# Antibody Fv edits at the CyaY interface

The target was the iron-sulfur cluster assembly protein CyaY from Albidiferax ferrireducens.

Target sequence: MNDLEFMDRAENLLKAVETSCDRINDQTLADIDSQRVGSMVTLVFSNKSQIVINLQKPLHEIWLAAKSGGYHYKFDNKQWLDTKGQGEFFANLSRCASEQAGCPLVLNS

Starting Fv, with heavy and light chains each numbered sequentially: VH: QVQLVQSGAEVKKPGASVKVSCKAFGYIPPSAKFHWVRQAPGQGLEWVGWIRFSDGKTKYAQKFQGRVTMTRDTSISTAYMELSRLRSDDTAVYYCARLHVSDSGKPKSVWGQGTMVTVSS VL: DIQMTQSPSSVSASVGDRVTIACRASQDISSYLNWYQQRPGKAPQLLIYAASSLASGVPSRFSGSGSGTDFTLTINSLQPEDFATYYCQQHYTFPLTFGGGTKLEIK

The predicted pose of the binder on its target:
């Protein structure tokens, strides 16, 4: 994957995160504030805890920093997978967000 | 810590309107929804609707559609609920609430003290 | 709209008793069910979220169970402060709807 393809796929991932938060806010009790600065999205929860999602262009990775820890993802031709084999990006993001929001949430592509 | 403080009790005649205020103290995230829930004397809880503080988007229970209007003033951190064409069965305590505030990874709810609205001839 | 049916409407019990309150949804709501406690003259407070998880500050004598359409709140070893009205509430979809309440009274 070249840099241009990485940036395009990563941008699509960030947009899907933002769209998921809008849907969650409209359809559930959860109140998640999403903020976009360039290639970084920050989710802010009601208790001011955060999830930060940013790009690591030299590595072609997506980095997720949540209360539970830091996670790194690479694209495998279908989806973004944890570099330590701990699952798919949106499944893990949904778990982290649910913990920080205190209710079951689904973020997806 | 978020606290919600509501306006005082109101007595109204049938056909009038009432506007209840709910002032928030503490941090209000832009995505925050303020819910309104009412409780008639000796009765259960009934959801009226919500307003999102940042953009004023609303969602109302069908029963109140056309009679309820929710607004907010972000400059004073205050949400409002107005109910028109009042009837005796609108007599209730009206609560504003943040129904799902995260507290150290577990939720809590934050409610105003309630506003008694009495509709009588 | 999703109807929430709560039973019983009232229970008389003594301190130390075990009490079980039932809540039924008119359709599958997965685990999107909350329980609230309301003490006399006070606003409701969140007690159980996601059907079975304790809200912030809630003692372990409270427990919730169920998924789909049938849910249960259990209070083990009642304390004097537990005499209140309890409401289930679904948040699977708007409008939010509450059960009719269960008043728990001292015997």
């Amino acid at each position: 994957m070249n840099d241009l393809e990485f940036m395009d796929r990563a941008e699509n991932l960030l947009k899907a995160v933002e769209t998921s938060c809008d849907r969650i806010n409209d359809q559930t009790l959860a109140d998640i504030d999403s903020q976009r600065v360039g290639s970084m999205v920050t989710l802010v929860f009601s208790n001011k805890s955060q999830i930060v999602i940013n790009l690591q262009k030299p590595l072609h990775e997506i980095w997720l920093a949540a209360k539970s820890g830091g996670y790194h993802y690479k694209f495998d031709n279908k989806q973004w997978l944890d570099t330590k084999g701990q699952g798919e990006f949106f499944a893990n993001l949904s778990r982290c967000a649910s913990e920080q929001a205190g209710c079951p949430l689904v973020l997806n592509s | 810590q978020v606290q919600l403080v509501q306006s005082g009790a109101e007595v109204k005649k049938p056909g009038a309107s009432v506007k209840v205020s709910c002032k928030a103290f503490g941090y209000i995230p832009p995505s925050a929804k303020f819910h309104w829930v009412r409780q008639a004397p000796g009765q259960g809880l009934e959801w009226v609707g919500w307003i999102r503080f940042s953009d004023g988007k609303t969602k109302y229970a069908q029963k109140f559609q056309g009679r309820v209007t929710m607004t907010r003033d972000t400059s004073i951190s205050t949400a409002y609920m107005e109910l028109s064409r009042l009837r005796s069965d609108d007599t209730a305590v009206y609560y504003c609430a943040r129904l799902h505030v995260s507290d150290s990874g577990k939720p809590k709810s934050v409610w105003g003290q309630g506003t008694m609205v009495t509709v009588s001839s | 709209d999703i109807q929430m049916t709560q039973s019983p409407s009232s229970v008389s019990a003594s301190v130390g008793d075990r009490v079980t309150i039932a809540c039924r949804a008119s359709q599958d709501i997965s685990s999107y069910l909350n329980w609230y406690q309301q003490r006399p003259g006070k606003a409701p407070q969140l007690l159980i979220y996601a059907a079975s998880s304790l809200a912030s500050g809630v003692p372990s004598r409270f427990s919730g169970s169920g998924s789909g359409t049938d849910f249960t709140l259990t209070i083990n070893s009642l304390q004097p402060e537990d005499f209140a009205t309890y409401y289930c509430q679904q948040h699977y979809t708007f409008p939010l709807t509450f059960g009719g309440g269960t008043k728990l009274e001292i015997k």

All structures and effects on binding were computed rather than measured.

## The heavy loops and the rim around target Leu29

Trial 1 combined heavy P29L, S54G, H100I and G105N, and predicted binding was stronger than at the start. Heavy Pro29 had only grazed target Ser46, whereas leucine packed against target Asp31, Asp33, Val44, Phe45 and Ser46. Heavy Asn105 added a hydrogen bond to target Lys67. Heavy Ile100 stayed on target Leu29 but lost histidine's bond to the target Gly102 backbone, and heavy position 54 made no lasting contact. Leucine's reach plausibly helped, though no edit was isolated. This design became the reference.

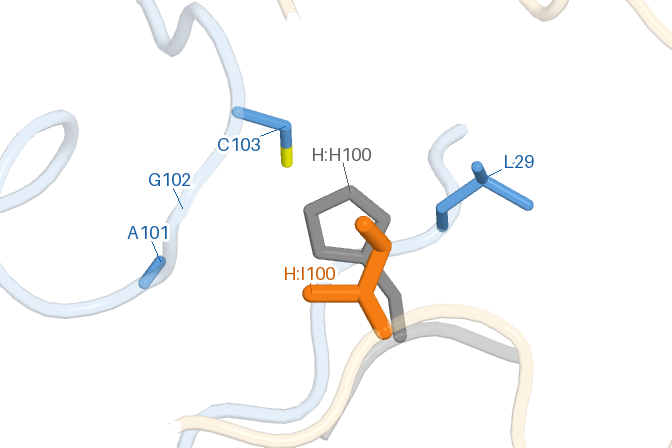
Heavy H100I beside target Leu29, Gly102 and Cys103, with the old side chain gray, the new one orange and target residues blue. Throughout, dashed lines are the polar contacts of just the one model drawn; the text goes by what most predictions agree on, which may be fewer bonds.

With light Y32M and H91I in trial 2, predicted affinity rose. Light Met32 gave up tyrosine's packing on target Pro104, while light Ile91 lay against target Leu29 as histidine had. Heavy Val101 gained packing on target Ser46, and heavy Ser102 on target Ala101, so the benefit may have been indirect. Both edits entered the reference.

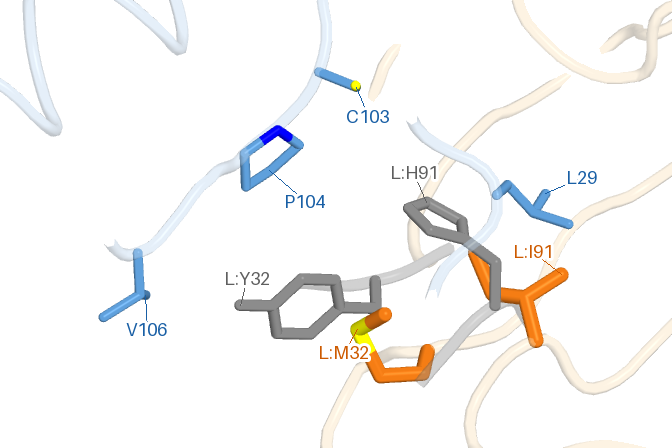
Light H91I and Y32M with target Leu29, Cys103 and Pro104.

## Target Asp26 and Asp31

Trial 3 introduced heavy A32K and R52Y, and the modelled interaction got much weaker. Heavy Ala32 had brushed target Asp31, and heavy Arg52 had formed a salt bridge with target Asp26. The variant could not be placed reliably, leaving its contacts and the cause uncertain.

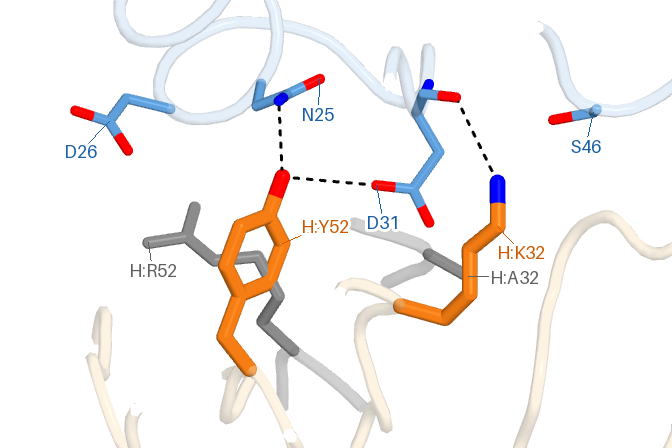
Heavy R52Y and A32K with target Asn25, Asp26 and Asp31.

Heavy L29G, R52Q, L99Q and I100V left predicted binding about level in trial 4, and the reference was kept. Heavy Gly29 shed leucine's broad packing, and heavy Gln52 lost the bridge to target Asp26. Heavy Gln99 still met target Leu29. New contacts may have compensated: heavy Val100 packed on target Ser46, and heavy Tyr27 hydrogen-bonded to target Asp33.

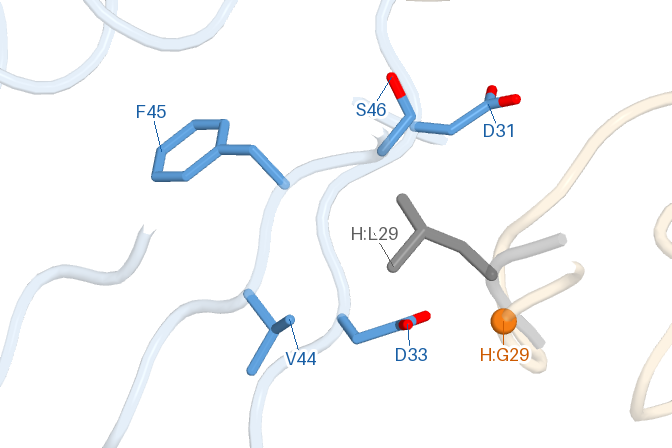
Heavy L29G with target Asp31, Asp33, Val44, Phe45 and Ser46.

## Target Asn47, Asp33 and their neighbours

In trial 5, heavy S102I and P107L made predicted affinity fall sharply. Without serine's hydroxyl, heavy Ile102 lost hydrogen bonds to target Asn47 and Gln100, although it still packed there. Heavy Leu107 pressed against target Gly102, which proline had only skimmed. Replacing the rigid proline may have altered the shape of CDR-H3.

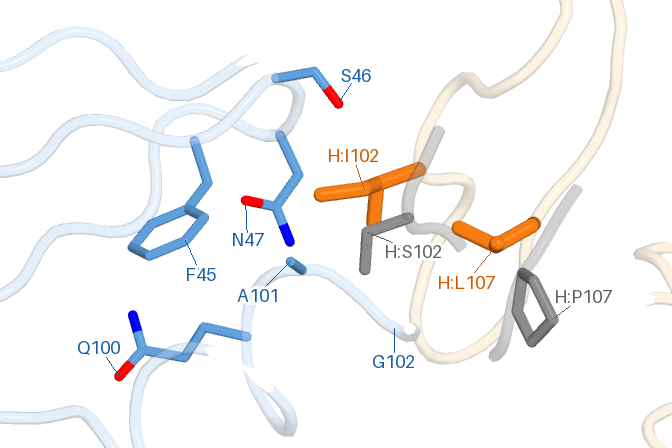
Heavy S102I and P107L with target Asn47, Gln100 and Gly102.

Trial 6 tested heavy P30H, S31W and R52H with light I91V, and predicted binding was far weaker. Heavy Trp31 exchanged serine's bond to the target Ile32 backbone for packing on target Asn25 and Asp33. Heavy His52 contacted target Asn25 and Asp26 without a salt bridge. Heavy His30 and Trp31 bonded to target Asp33 through their backbones, and light Val91 remained on target Leu29. Bulky rings may have suited this polar patch poorly.

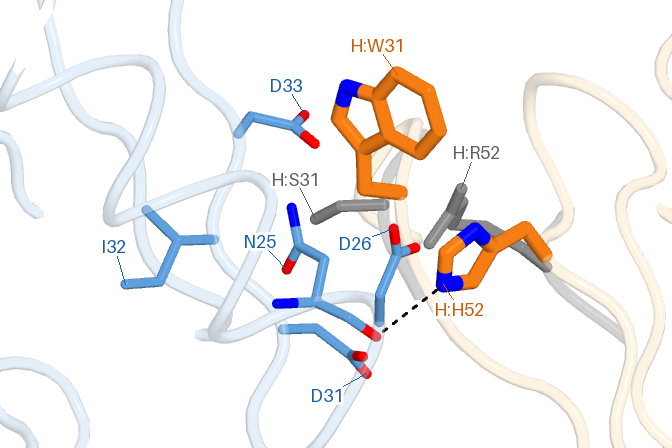
Heavy S31W and R52H with target Asn25, Asp26, Ile32 and Asp33.

Heavy F53L, I100P and S102R, together with light M32K, made the modelled interaction much weaker in trial 7. Heavy Arg102 kept packing but lost serine's hydrogen bonds to target Ser46, Asn47 and Gln100. Heavy Pro100 held target Leu29 but released target Cys103. Heavy Leu53 and light Lys32 made little or no contact, which pointed tentatively to the CDR-H3 edits.

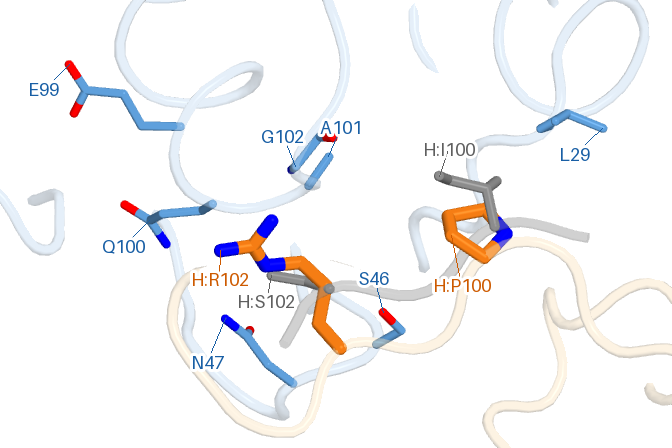
Heavy S102R and I100P with target Leu29, Ser46, Asn47 and Gln100.

Trial 8 paired heavy P30Y with P107N, and predicted affinity fell. Heavy Tyr30 replaced packing on target Asp33 with a backbone hydrogen bond. Heavy Asn107 lay against target Ser46 and Asn47, whereas proline had been near target Gly102. Heavy Lys33 and Ile100 both lost their packing on target Leu29, suggesting an unfavorable shift in the pose.

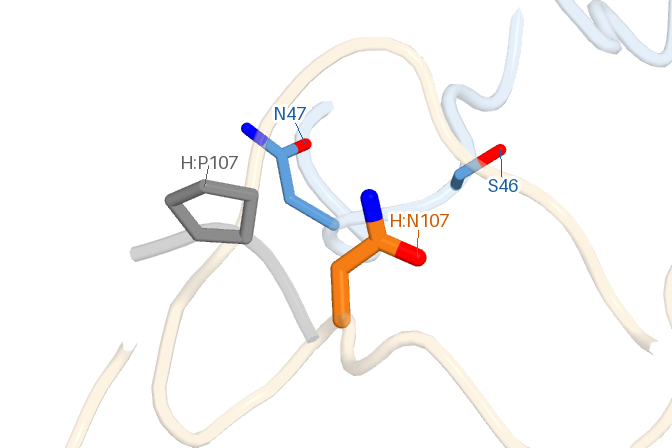
Heavy P107N with target Ser46 and Asn47, the old binder overlaid on the new pose.

## The target loops at Leu29 and Gly102

After heavy L99T and I100P in trial 9, predicted binding was much weaker. Heavy Thr99 added hydrogen bonds to target Leu29 and Asp31, but heavy Pro100 largely lost isoleucine's packing on target Leu29 and Cys103. Heavy Tyr27 also left target Lys48. Proline restricts the backbone and may have distorted the loop.

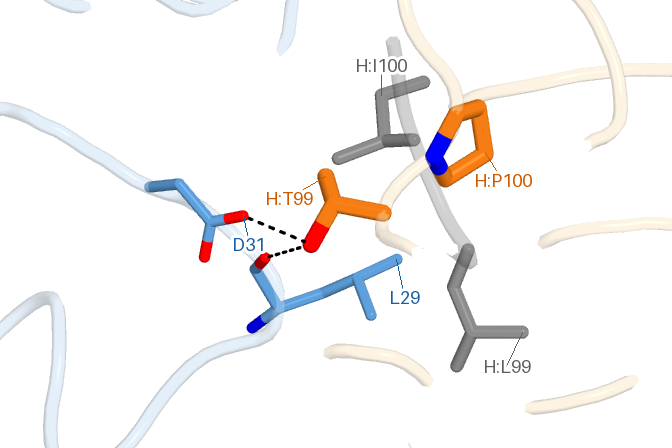
Heavy L99T and I100P with target Leu29 and Asp31, the old binder overlaid on the new pose.

Trial 10 brought heavy N105V and light Y49W, and predicted affinity fell steeply. Heavy Asn105 had loosely approached target Lys67, Glu99 and Gln100, but nonpolar valine found no stable partner. Light Trp49 kept tyrosine's packing on target Cys103 and Pro104 and added target Gly102, while heavy Ser102 lost its bond to target Asn47. Either lost polarity or added bulk could have been responsible.

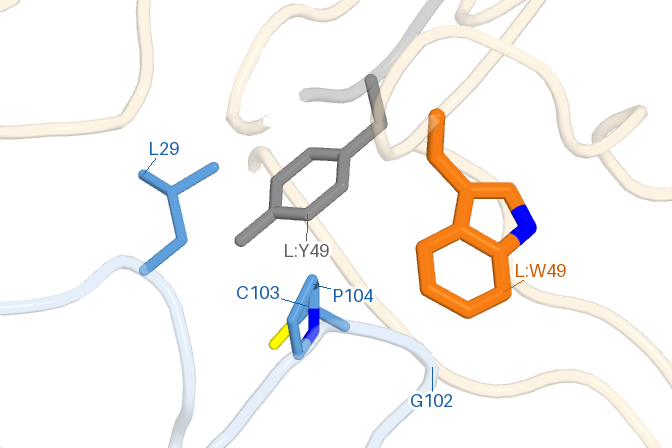
Light Y49W with target Gly102, Cys103 and Pro104.

With heavy P30R and S102I, the modelled interaction got slightly stronger in trial 11, and both edits joined the reference. Heavy Arg30 traded proline's packing on target Asp33 for a backbone hydrogen bond, with no salt bridge. Heavy Ile102 replaced serine's side-chain bonds with packing on target Asn47, Gln100 and Ala101, and heavy Asn105 regained its bond to target Lys67. Since trial 5 shared S102I, that earlier loss probably involved P107L.

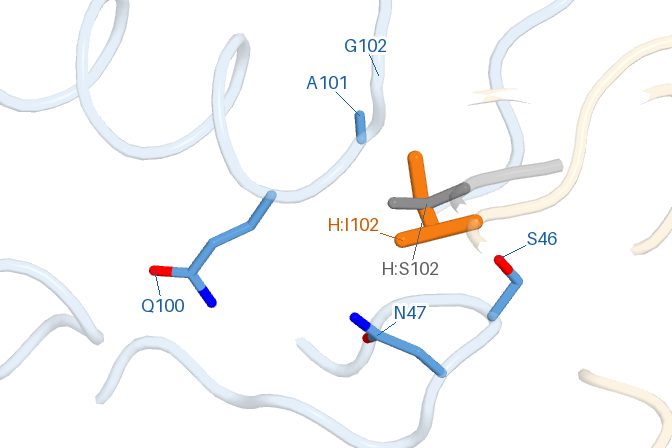
Heavy S102I with target Ser46, Asn47, Gln100 and Ala101.

## Target Ser46 to Lys48 and the light-chain contacts

Trial 12 combined heavy Y27L and light F94T, leaving predicted binding far weaker. Heavy Leu27 still packed on target Lys48, but light Thr94 lost phenylalanine's contacts with target Gln27 and Thr28. Heavy Leu29 also lost part of its packing. At least one of the aromatic rings therefore seemed important.

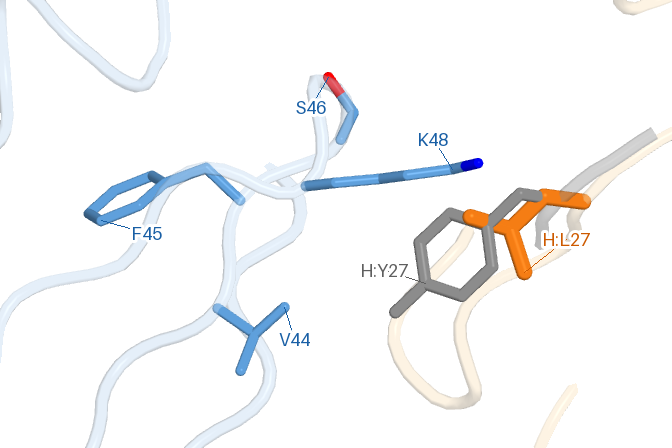
Heavy Y27L with target Val44, Phe45, Ser46 and Lys48.

Heavy I102Y and light A50F followed in trial 13, and predicted affinity fell. Heavy Tyr102 gained a hydrogen bond to the target Gly102 backbone, and light Phe50 reached target Cys103 as well as Pro104. However, heavy Leu29 came away from target Val44 and Phe45, so the larger rings may have unsettled CDR-H1.

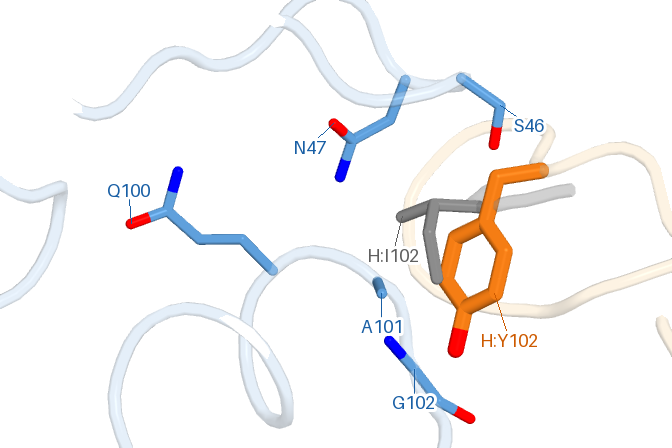
Heavy I102Y with target Ser46, Asn47, Ala101 and Gly102.

In trial 14, heavy L99V and light I91H made the modelled interaction stronger, and both were kept. Heavy Val99 only brushed target Leu29, where leucine had packed, while the restored light His91 maintained isoleucine's contact. Heavy Tyr27, Ile100 and Val101 gained contacts with target Ser46, although heavy Arg98 lost its salt bridge to target Asp31. The smaller valine may have let CDR-H3 settle differently, but the two edits were not separated.

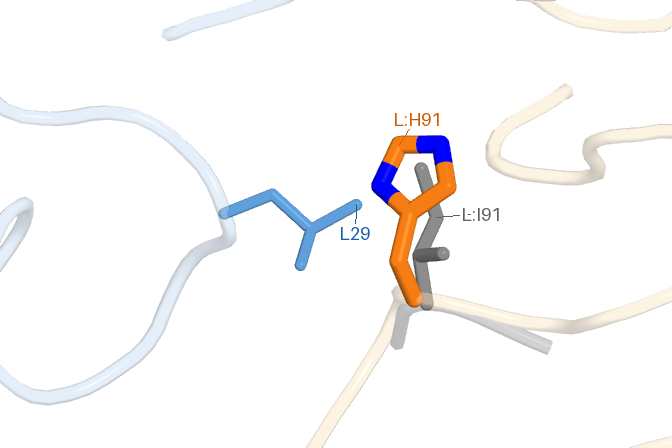
Light I91H with target Leu29.

## The whole interface

Trial 14 gave the best design, with predicted binding far stronger than at the start and a confidently modelled interface. It carried heavy P29L, P30R, S54G, L99V, H100I, S102I and G105N, plus light Y32M.

Final Fv: VH: QVQLVQSGAEVKKPGASVKVSCKAFGYILRSAKFHWVRQAPGQGLEWVGWIRFGDGKTKYAQKFQGRVTMTRDTSISTAYMELSRLRSDDTAVYYCARVIVIDSNKPKSVWGQGTMVTVSS VL: DIQMTQSPSSVSASVGDRVTIACRASQDISSMLNWYQQRPGKAPQLLIYAASSLASGVPSRFSGSGSGTDFTLTINSLQPEDFATYYCQQHYTFPLTFGGGTKLEIK

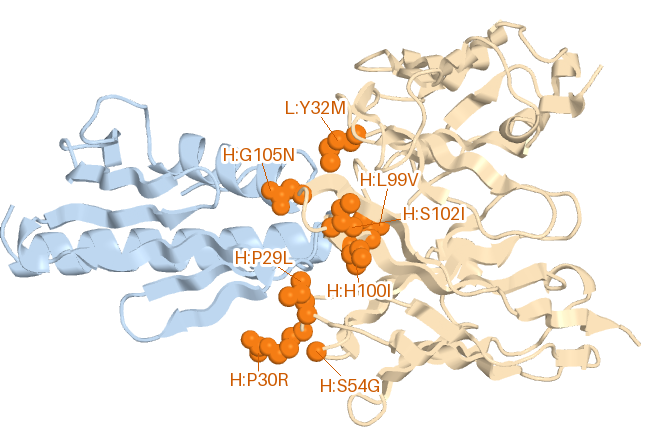
The final complex, with the target pale blue, the binder pale orange and side chains that differ from the start as orange spheres.

The predictions favored positive and small polar side chains against the target's acidic patch: heavy Lys33 at target Asp31, heavy Arg52 and Lys57 at target Asp26, and heavy Ser31 at target Asp33. Hydrophobic heavy Leu29 and aromatic heavy Tyr27 covered target Val44 to Ser46 and Lys48, though heavy Leu29 and Arg52 were replaceable in one combination. Light His91 and Leu96 packed on target Leu29, with aromatic light Phe94 on target Gln27 and Thr28.

In CDR-H3, the predictions favored branched aliphatic residues at heavy positions 99 to 102, with backbone hydrogen bonds to target Ser46 and Asn47, and polar heavy Asn105 facing target Lys67. They disfavored combinations that put proline at heavy position 100, replaced heavy Pro107, or added larger rings at heavy positions 31 and 102 or light positions 49 and 50. Because every trial combined edits, these preferences remained inferences.